Q: How does a nanobody grip a mostly helical site where greasy methionine, phenylalanine and leucine side chains lie among polar groups that need hydrogen-bond partners? The target is an SCP2 sterol-binding domain-containing protein from Chloroflexota.

Target sequence: MVERFDPEKVAGIDAAIQFDLSGDGGGMYWLRIAPSGVQTGEGSVDSPKMTLKASADDFATMIGGGLNPMQAFMTGKIKIQGDTGLALKLMPMING

Starting nanobody: QWQLVESGGGLVQAGGSLRLSCTASGFTSPILITGWYRQTAGNEREWVAFIDSLGSTSYADSVKGRFTISRDNAKNTVYLQMNSLKPEDTAVYYCAARADLDNPRTHWGQGTPVTVSS

The predicted pose of the binder on its target:
Amino acid sequence: MVERFDPEKVAGIDAAIQFDLSGDGGGMYWLRIAPSGVQTGEGSVDSPKMTLKASADDFATMIGGGLNPMQAFMTGKIKIQGDTGLALKLMPMING
Amino acid sequence: QWQLVESGGGLVQAGGSLRLSCTASGFTSPILITGWYRQTAGNEREWVAFIDSLGSTSYADSVKGRFTISRDNAKNTVYLQMNSLKPEDTAVYYCAARADLDNPRTHWGQGTPVTVSS
């Protein structure tokens, strides 16, 4: 995920993002995008700008290019809580 | 309450063009993603094209280069320009929209039939 970020498109983003992945291989993960760089880790963050919820399998398929992010949102395979504008801004970066 | 109203369907010869419209009204939240599905008899609805509120678009491989999705925010209307139509594009075309990414409910129009004759 970190390798797919375009510096132009992430410029000006300063946000913590929570991932809540269900099923085998799931768990809580976070991503922090800041002017200083991008960091990731396990567990929960306080007051994330947005939370992405999905099954771990669906998330992995999407990151691997086997599931279109817009279709995933339209079918409910991915749910977003919080700042939906940030979610839409990040979605093209997943599809590469 | 909310409505999605499709228009622009009809009968057209192969090689021709049609423009479908989907006008939204009555939504309590801004629509985040709008797009088109299509369905032939005896088959599941298949994804065609989507556009989000930031203007980003996605297309199914079978329509890339022939179909263009666009949006007029002032009219709450999404258009699907369908060029170089083929008989296999014959289907009922459904407008679909998501106004809330936390709730997995997709809002559907009633559909507009498109027939492409050879």

A: It has to match both shape and polarity. Every structure and outcome here is computed, and none is measured. Each candidate is compared with the template, the best design so far. Numbering runs sequentially along each chain, without an antibody scheme.

Q: Does S58Y, in CDR2, make this binder stickier to the target?

A: No, it is predicted to be less sticky. The template's S58 hydrogen-bonds to target N68, while the tyrosine candidate has no reliable placement on the target. A large ring may not fit where the small hydroxyl does.

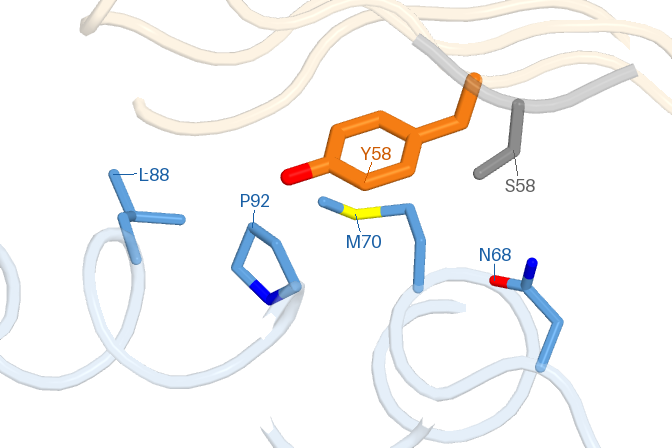
S58Y is shown with the old side chain gray, the new one orange, and target N68, M70, L88 and P92 blue. Each close-up shows one of several predicted models, with close polar atoms joined by dashes; a bond that most other predictions lack is treated as absent in the text.

Q: If we swap in D52Y, also in CDR2, does the binder hold on any differently?

A: Yes, it is expected to lose hold. Binder D52 rests against target M70, and with tyrosine no convincing complex emerges. A ring can suit methionine, but there may be too little room here.

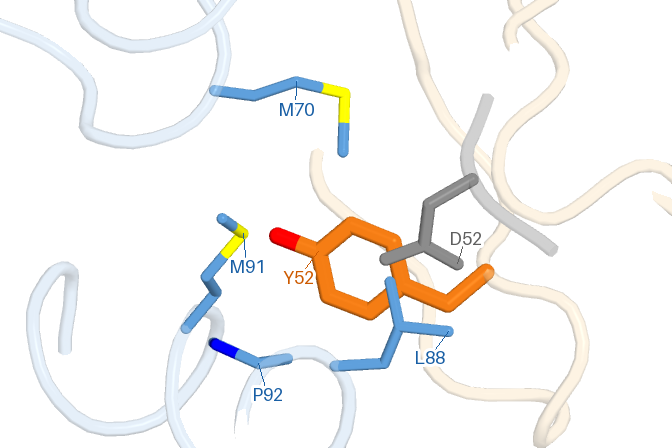
D52Y is shown with target M70, L88, M91 and P92.

Q: Is S58N in CDR2, together with T106D in CDR3, a gain or a loss for binding?

A: A predicted loss. In the template, S58 hydrogen-bonds to target N68 and T106 to the backbone of target M74; the candidate's contacts are uncertain. Aspartate cannot ordinarily donate a hydrogen bond as threonine does, which might matter, but either swap could be responsible.

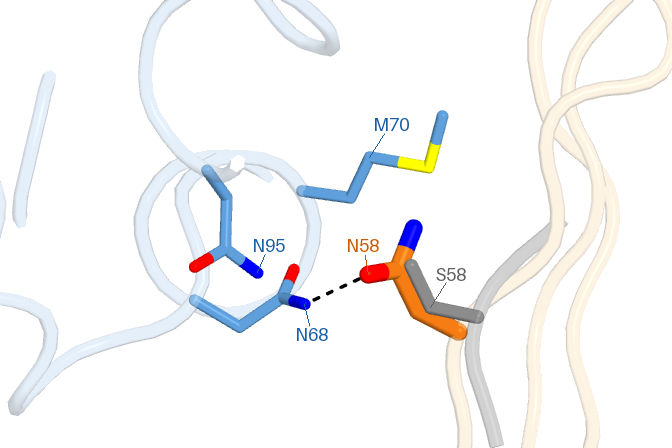
S58N is shown with target N68, M70 and N95.

Q: I only have budget for candidates that improve binding. Does L101I with D102E, both in CDR3, qualify?

A: It doesn't; computed binding is flat. Binder L101 lies against target F73, I80 and T84, whereas isoleucine keeps only T84. Both swapped positions lose their backbone hydrogen bonds to target I80, and E102 also gives up target Q81. Binder L32 gains contact with target F73, perhaps compensating. The template stays.

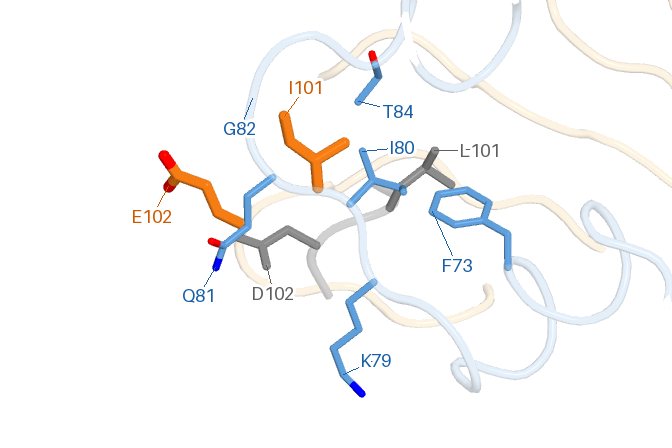
L101I and D102E are shown with target F73, I80, Q81 and T84.

Q: Is L54T, in CDR2, a gain-of-affinity swap?

A: No, it reduces predicted affinity. Binder L54 leans on target L88 and K89, and the threonine candidate cannot be placed with confidence. Leucine plausibly covers the target's leucine and the carbon stem of its lysine better than a shorter, more polar residue can.

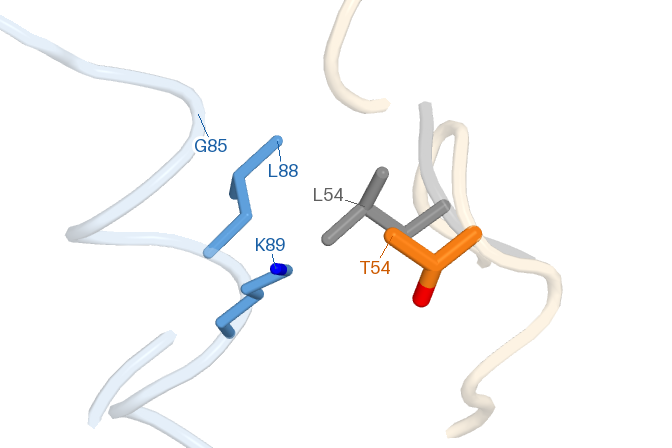
L54T is shown with target G85, L88 and K89.

Q: Does S53T in CDR2, paired with T106I, make the association less stable?

A: No, modelled stability is about the same. Binder position 53 only grazes target L88 either way. At binder position 106, a hydrogen bond to the backbone of target M74 gives way to nonpolar contact with that residue, possibly an even trade. Neither swap is kept.

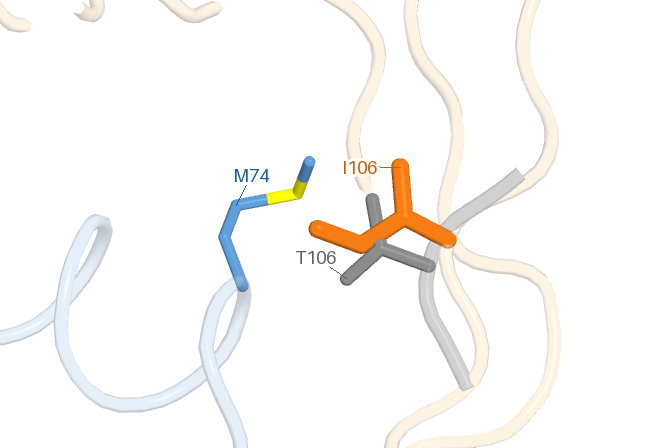
T106I is shown with target M74.

Q: Does D52H make the binder stickier?

A: No, less sticky in the prediction. Aspartate's contact with target M70 is replaced by no dependable arrangement. Since tyrosine also does worse, this CDR2 position may be short of space for rings, or may benefit from the negative charge.

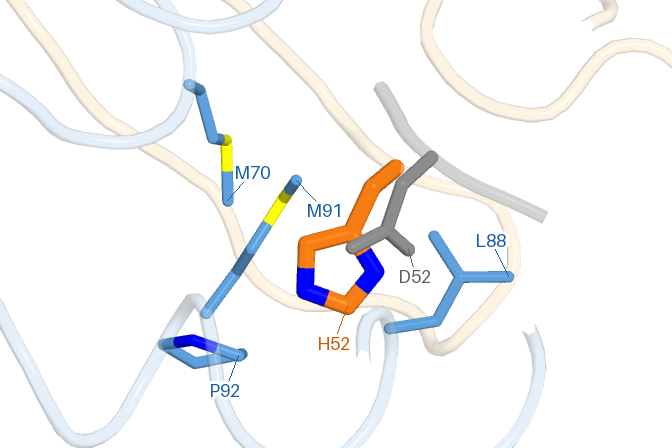
D52H is shown with target M70, L88, M91 and P92.

Q: With I33F in CDR1, does the binder hold on any differently?

A: Yes, its predicted hold weakens. Binder I33 sits against target F73 and M74, while the phenylalanine candidate finds no clear seat. Both side chains are hydrophobic, so the ring's size or shape is the likelier problem.

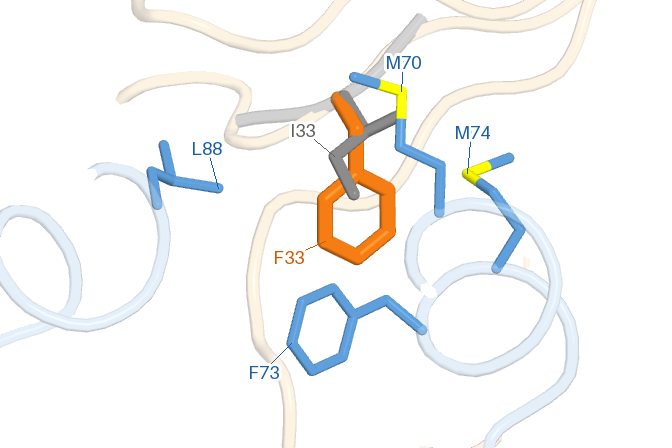
I33F is laid onto the template's pose beside target M70, F73, M74 and L88.

Q: Is S53I with D102E a gain or a loss?

A: Seemingly neither; the prediction is a wash. Binder I53 skims target L88 much as serine does. Binder E102 preserves aspartate's backbone hydrogen bond with target I80, as well as its hydrogen bond and packing with target Q81. The starting design remains the template.

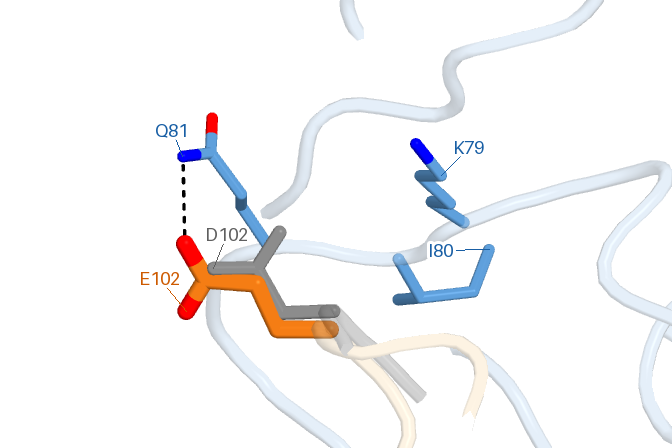
D102E is shown with target K79, I80 and Q81.

Q: Does S58D earn a place in my budget?

A: It doesn't; predicted binding is level, so it is set aside. Aspartate keeps serine's hydrogen bond to target N68. Elsewhere, binder Y37 and T106 gain packing against target M74, while binder D102 loses its hydrogen bond to target Q81. Position 58 appears to accept this compact polar residue more readily than tyrosine.

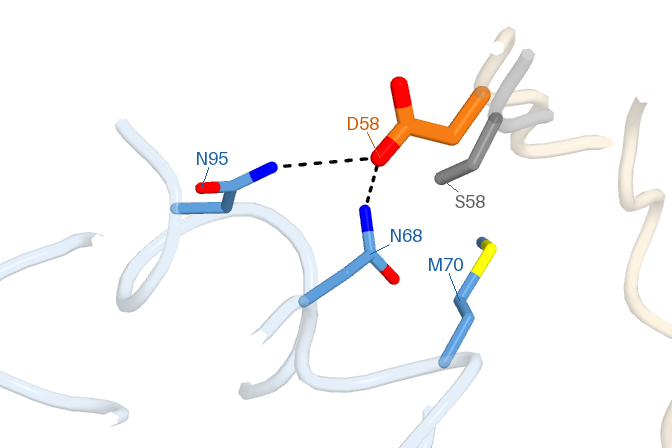
S58D is shown with target N68, M70 and N95.

Q: Is I33L a gain-of-affinity swap?

A: Yes, predicted affinity improves. Leucine retains target F73 and M74 and also reaches M70. Binder framework residue Y37 now hydrogen-bonds to target Q71 and lies against Q71 and M74. In exchange, binder L101 loses its backbone hydrogen bond to target I80, and binder D102 lets go of target Q81. Moving the side chain's branch outward may fit this hydrophobic patch better without a ring's bulk. This candidate becomes the template.

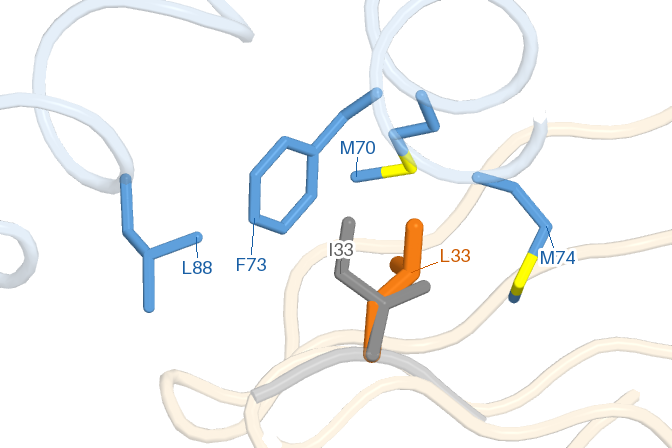
I33L is shown with target M70, F73, M74 and L88.

Q: Does R98Y, in CDR3, make the association less stable?

A: Yes, far less stable as modelled. The template's R98 lies along target F73 and M74 and hydrogen-bonds to the F73 backbone. With tyrosine, the binding geometry is unresolved. Arginine's flexible stem and hydrogen-donating tip probably do a combined job that a rigid ring cannot.

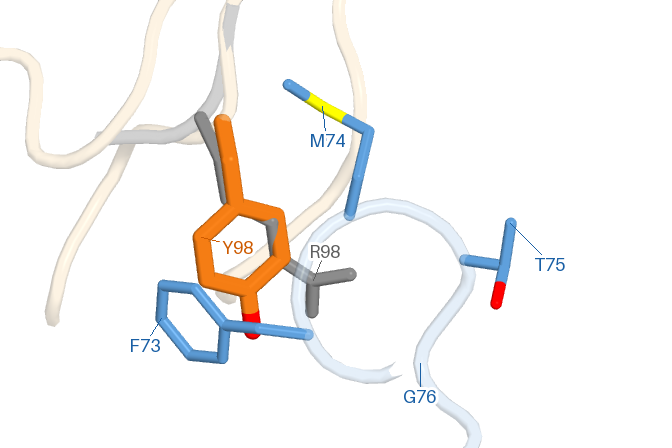
R98Y is laid onto the template's pose beside target F73, M74, T75 and G76.

Q: Do F50W in CDR2 and D100L in CDR3 together make the binder stickier?

A: No, it is predicted to be much less sticky. Binder F50 meets target M70, Q71 and M74, whereas binder D100 has no lasting target contact. The pair yields no trustworthy complex. Crowding by tryptophan is plausible, but an effect of D100L on its loop cannot be excluded.

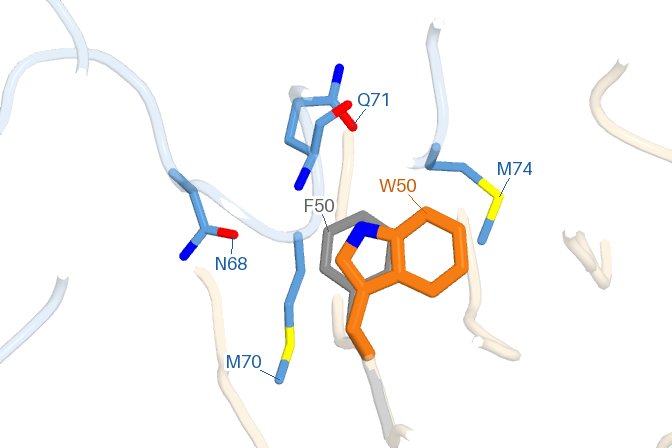
F50W is laid onto the template's pose beside target N68, M70, Q71 and M74.

Q: If we swap in T106V, does the hold change?

A: Yes, the binder is expected to hold on better. Valine gives up threonine's hydrogen bond to the backbone of target M74 but still nestles against that residue. Binder L54 loses target K89, and binder A96 loses target M74, so the contacts alone don't explain the gain. A nonpolar group of threonine's size may suit this spot; the larger isoleucine and charged aspartate appear only in paired swaps. T106V joins the template.

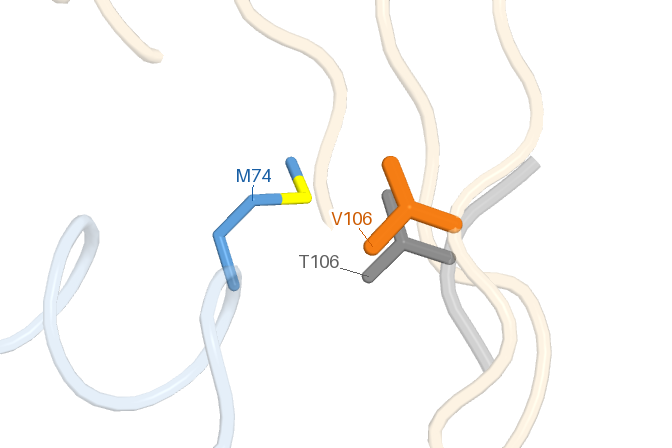
T106V is shown with target M74.

Q: Is D102E alone a gain or a loss on this template?

A: Seemingly a gain in computed binding, and it is carried forward. Neither aspartate nor glutamate touches the target consistently here, so the contacts offer no explanation. The earlier candidates containing this swap come out level, but they have other swaps and a different template.

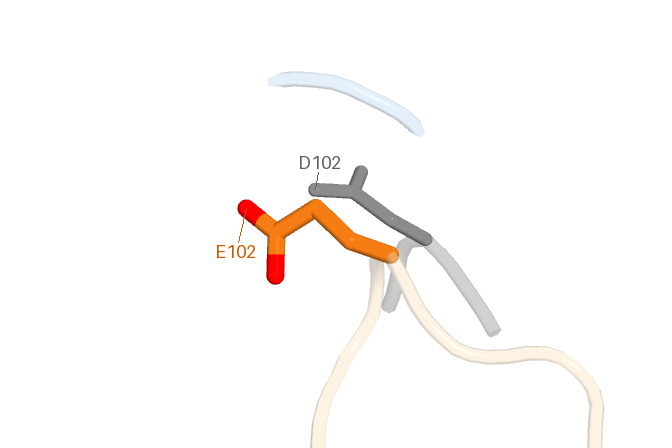
D102E is shown with no target residue close enough to draw.

Q: Does G35A, in CDR1, qualify for my budget?

A: It doesn't; predicted binding falls sharply. Binder G35 only brushes target M74, yet the alanine candidate has no credible docked position. There may be no space for even a methyl group, or the backbone may need glycine's freedom.

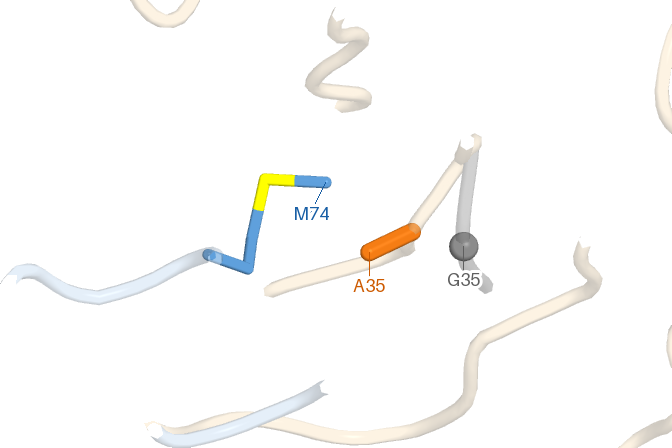
G35A is shown with target M74.

Q: Does L32I in CDR1, combined with L101I, raise affinity?

A: Yes, modelled affinity improves. Binder position 32 keeps target F73 and drops L88, while binder I101 covers target F73, I80, T84 and A87 just as leucine does. Binder L33 picks up contact with target F73 in this comparison, and binder E102 now meets target Q81 and hydrogen-bonds to the backbone of target G82. The loops may settle differently, but neither swap can take the credit alone. Both enter the template.

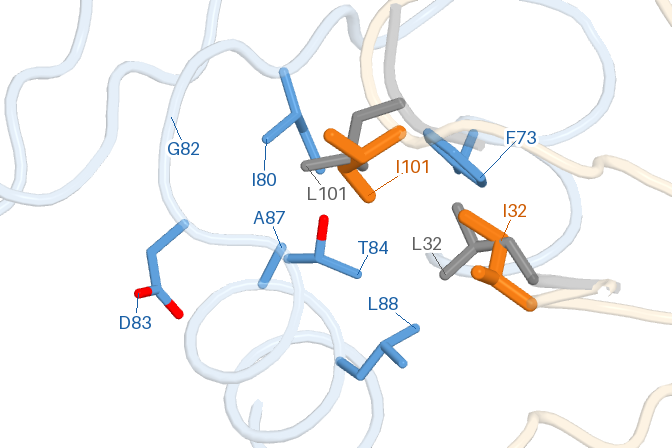
L101I and L32I are shown with target F73, I80, G82, T84, A87 and L88.

Q: Does A97T, in CDR3, make the association less stable?

A: No, predicted stability is about the same. Alanine and threonine each make only glancing contact with target M74, so the added atoms seem to offer little. The template keeps alanine.

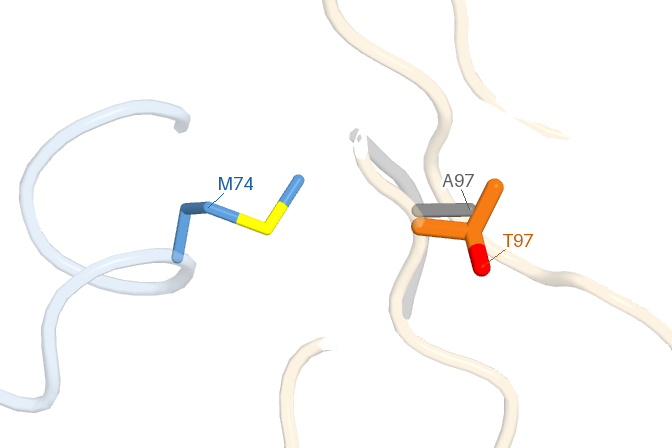
A97T is shown with target M74.

Q: Does L33Y make the binder stickier?

A: No, far less sticky by prediction. Binder L33 fits against target M70, F73 and M74, and tyrosine leaves the complex poorly defined. Together with the phenylalanine result, this suggests that aromatic rings are too bulky here, and burying a hydroxyl could add to the cost.

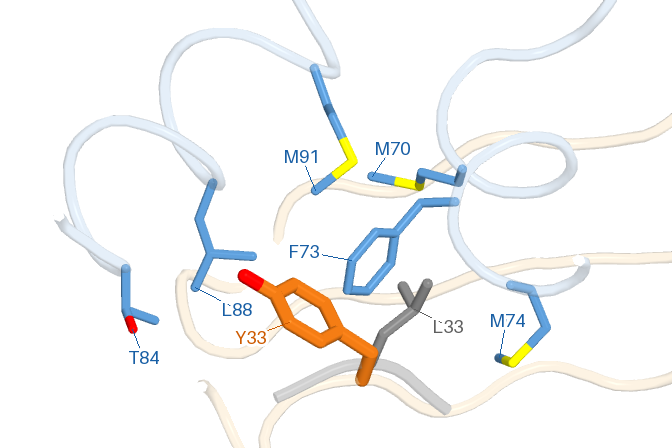
L33Y is laid onto the template's pose beside target M70, F73, M74 and L88.

Q: Which design comes out best overall?

A: The one carrying L32I, I33L, L101I, D102E and T106V. It is predicted to bind far better than the starting nanobody, with moderate confidence in its modelled interface.

Final sequence: QWQLVESGGGLVQAGGSLRLSCTASGFTSPIILTGWYRQTAGNEREWVAFIDSLGSTSYADSVKGRFTISRDNAKNTVYLQMNSLKPEDTAVYYCAARADIENPRVHWGQGTPVTVSS

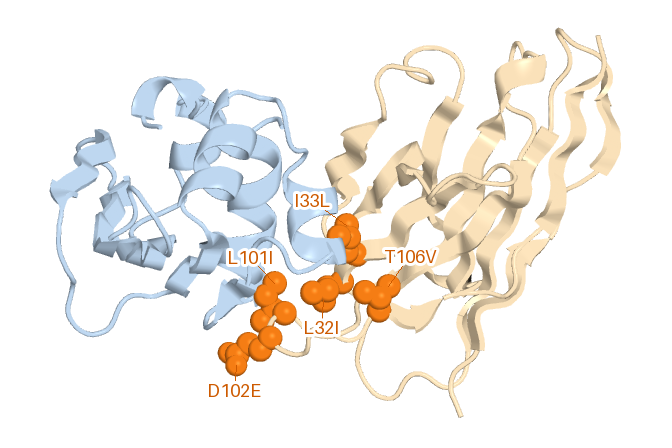
The final complex shows the target in pale blue, the binder in pale orange, and the side chains that differ from the start as orange spheres.

Q: What does this target want from a binder?

A: The predictions favor closely fitted nonpolar cover over target M70, F73 and M74. On the binder, that means leucine at 33, phenylalanine at 50 and valine at 106, with aliphatic residues at 32 and 101, the latter extending to target I80, T84 and A87. Binder L54 covers target L88, D52 rests against target M70, and R98 combines packing with a hydrogen bond to the target backbone.

Around that patch, the favored design supplies polar partners: binder Y37 for target Q71, a compact serine at 58 for target N68 (aspartate is tolerated), and binder E102 for the backbone of target G82. Binder framework W47 also lies against target N68 and Q71.

The predictions disfavor the rings tried at binder positions 33, 52, 58 and 98, threonine at 54, and even alanine at 35. Tryptophan at 50 is suspect, though never tried alone. They favor small adjustments of shape and polarity over added aromatic bulk.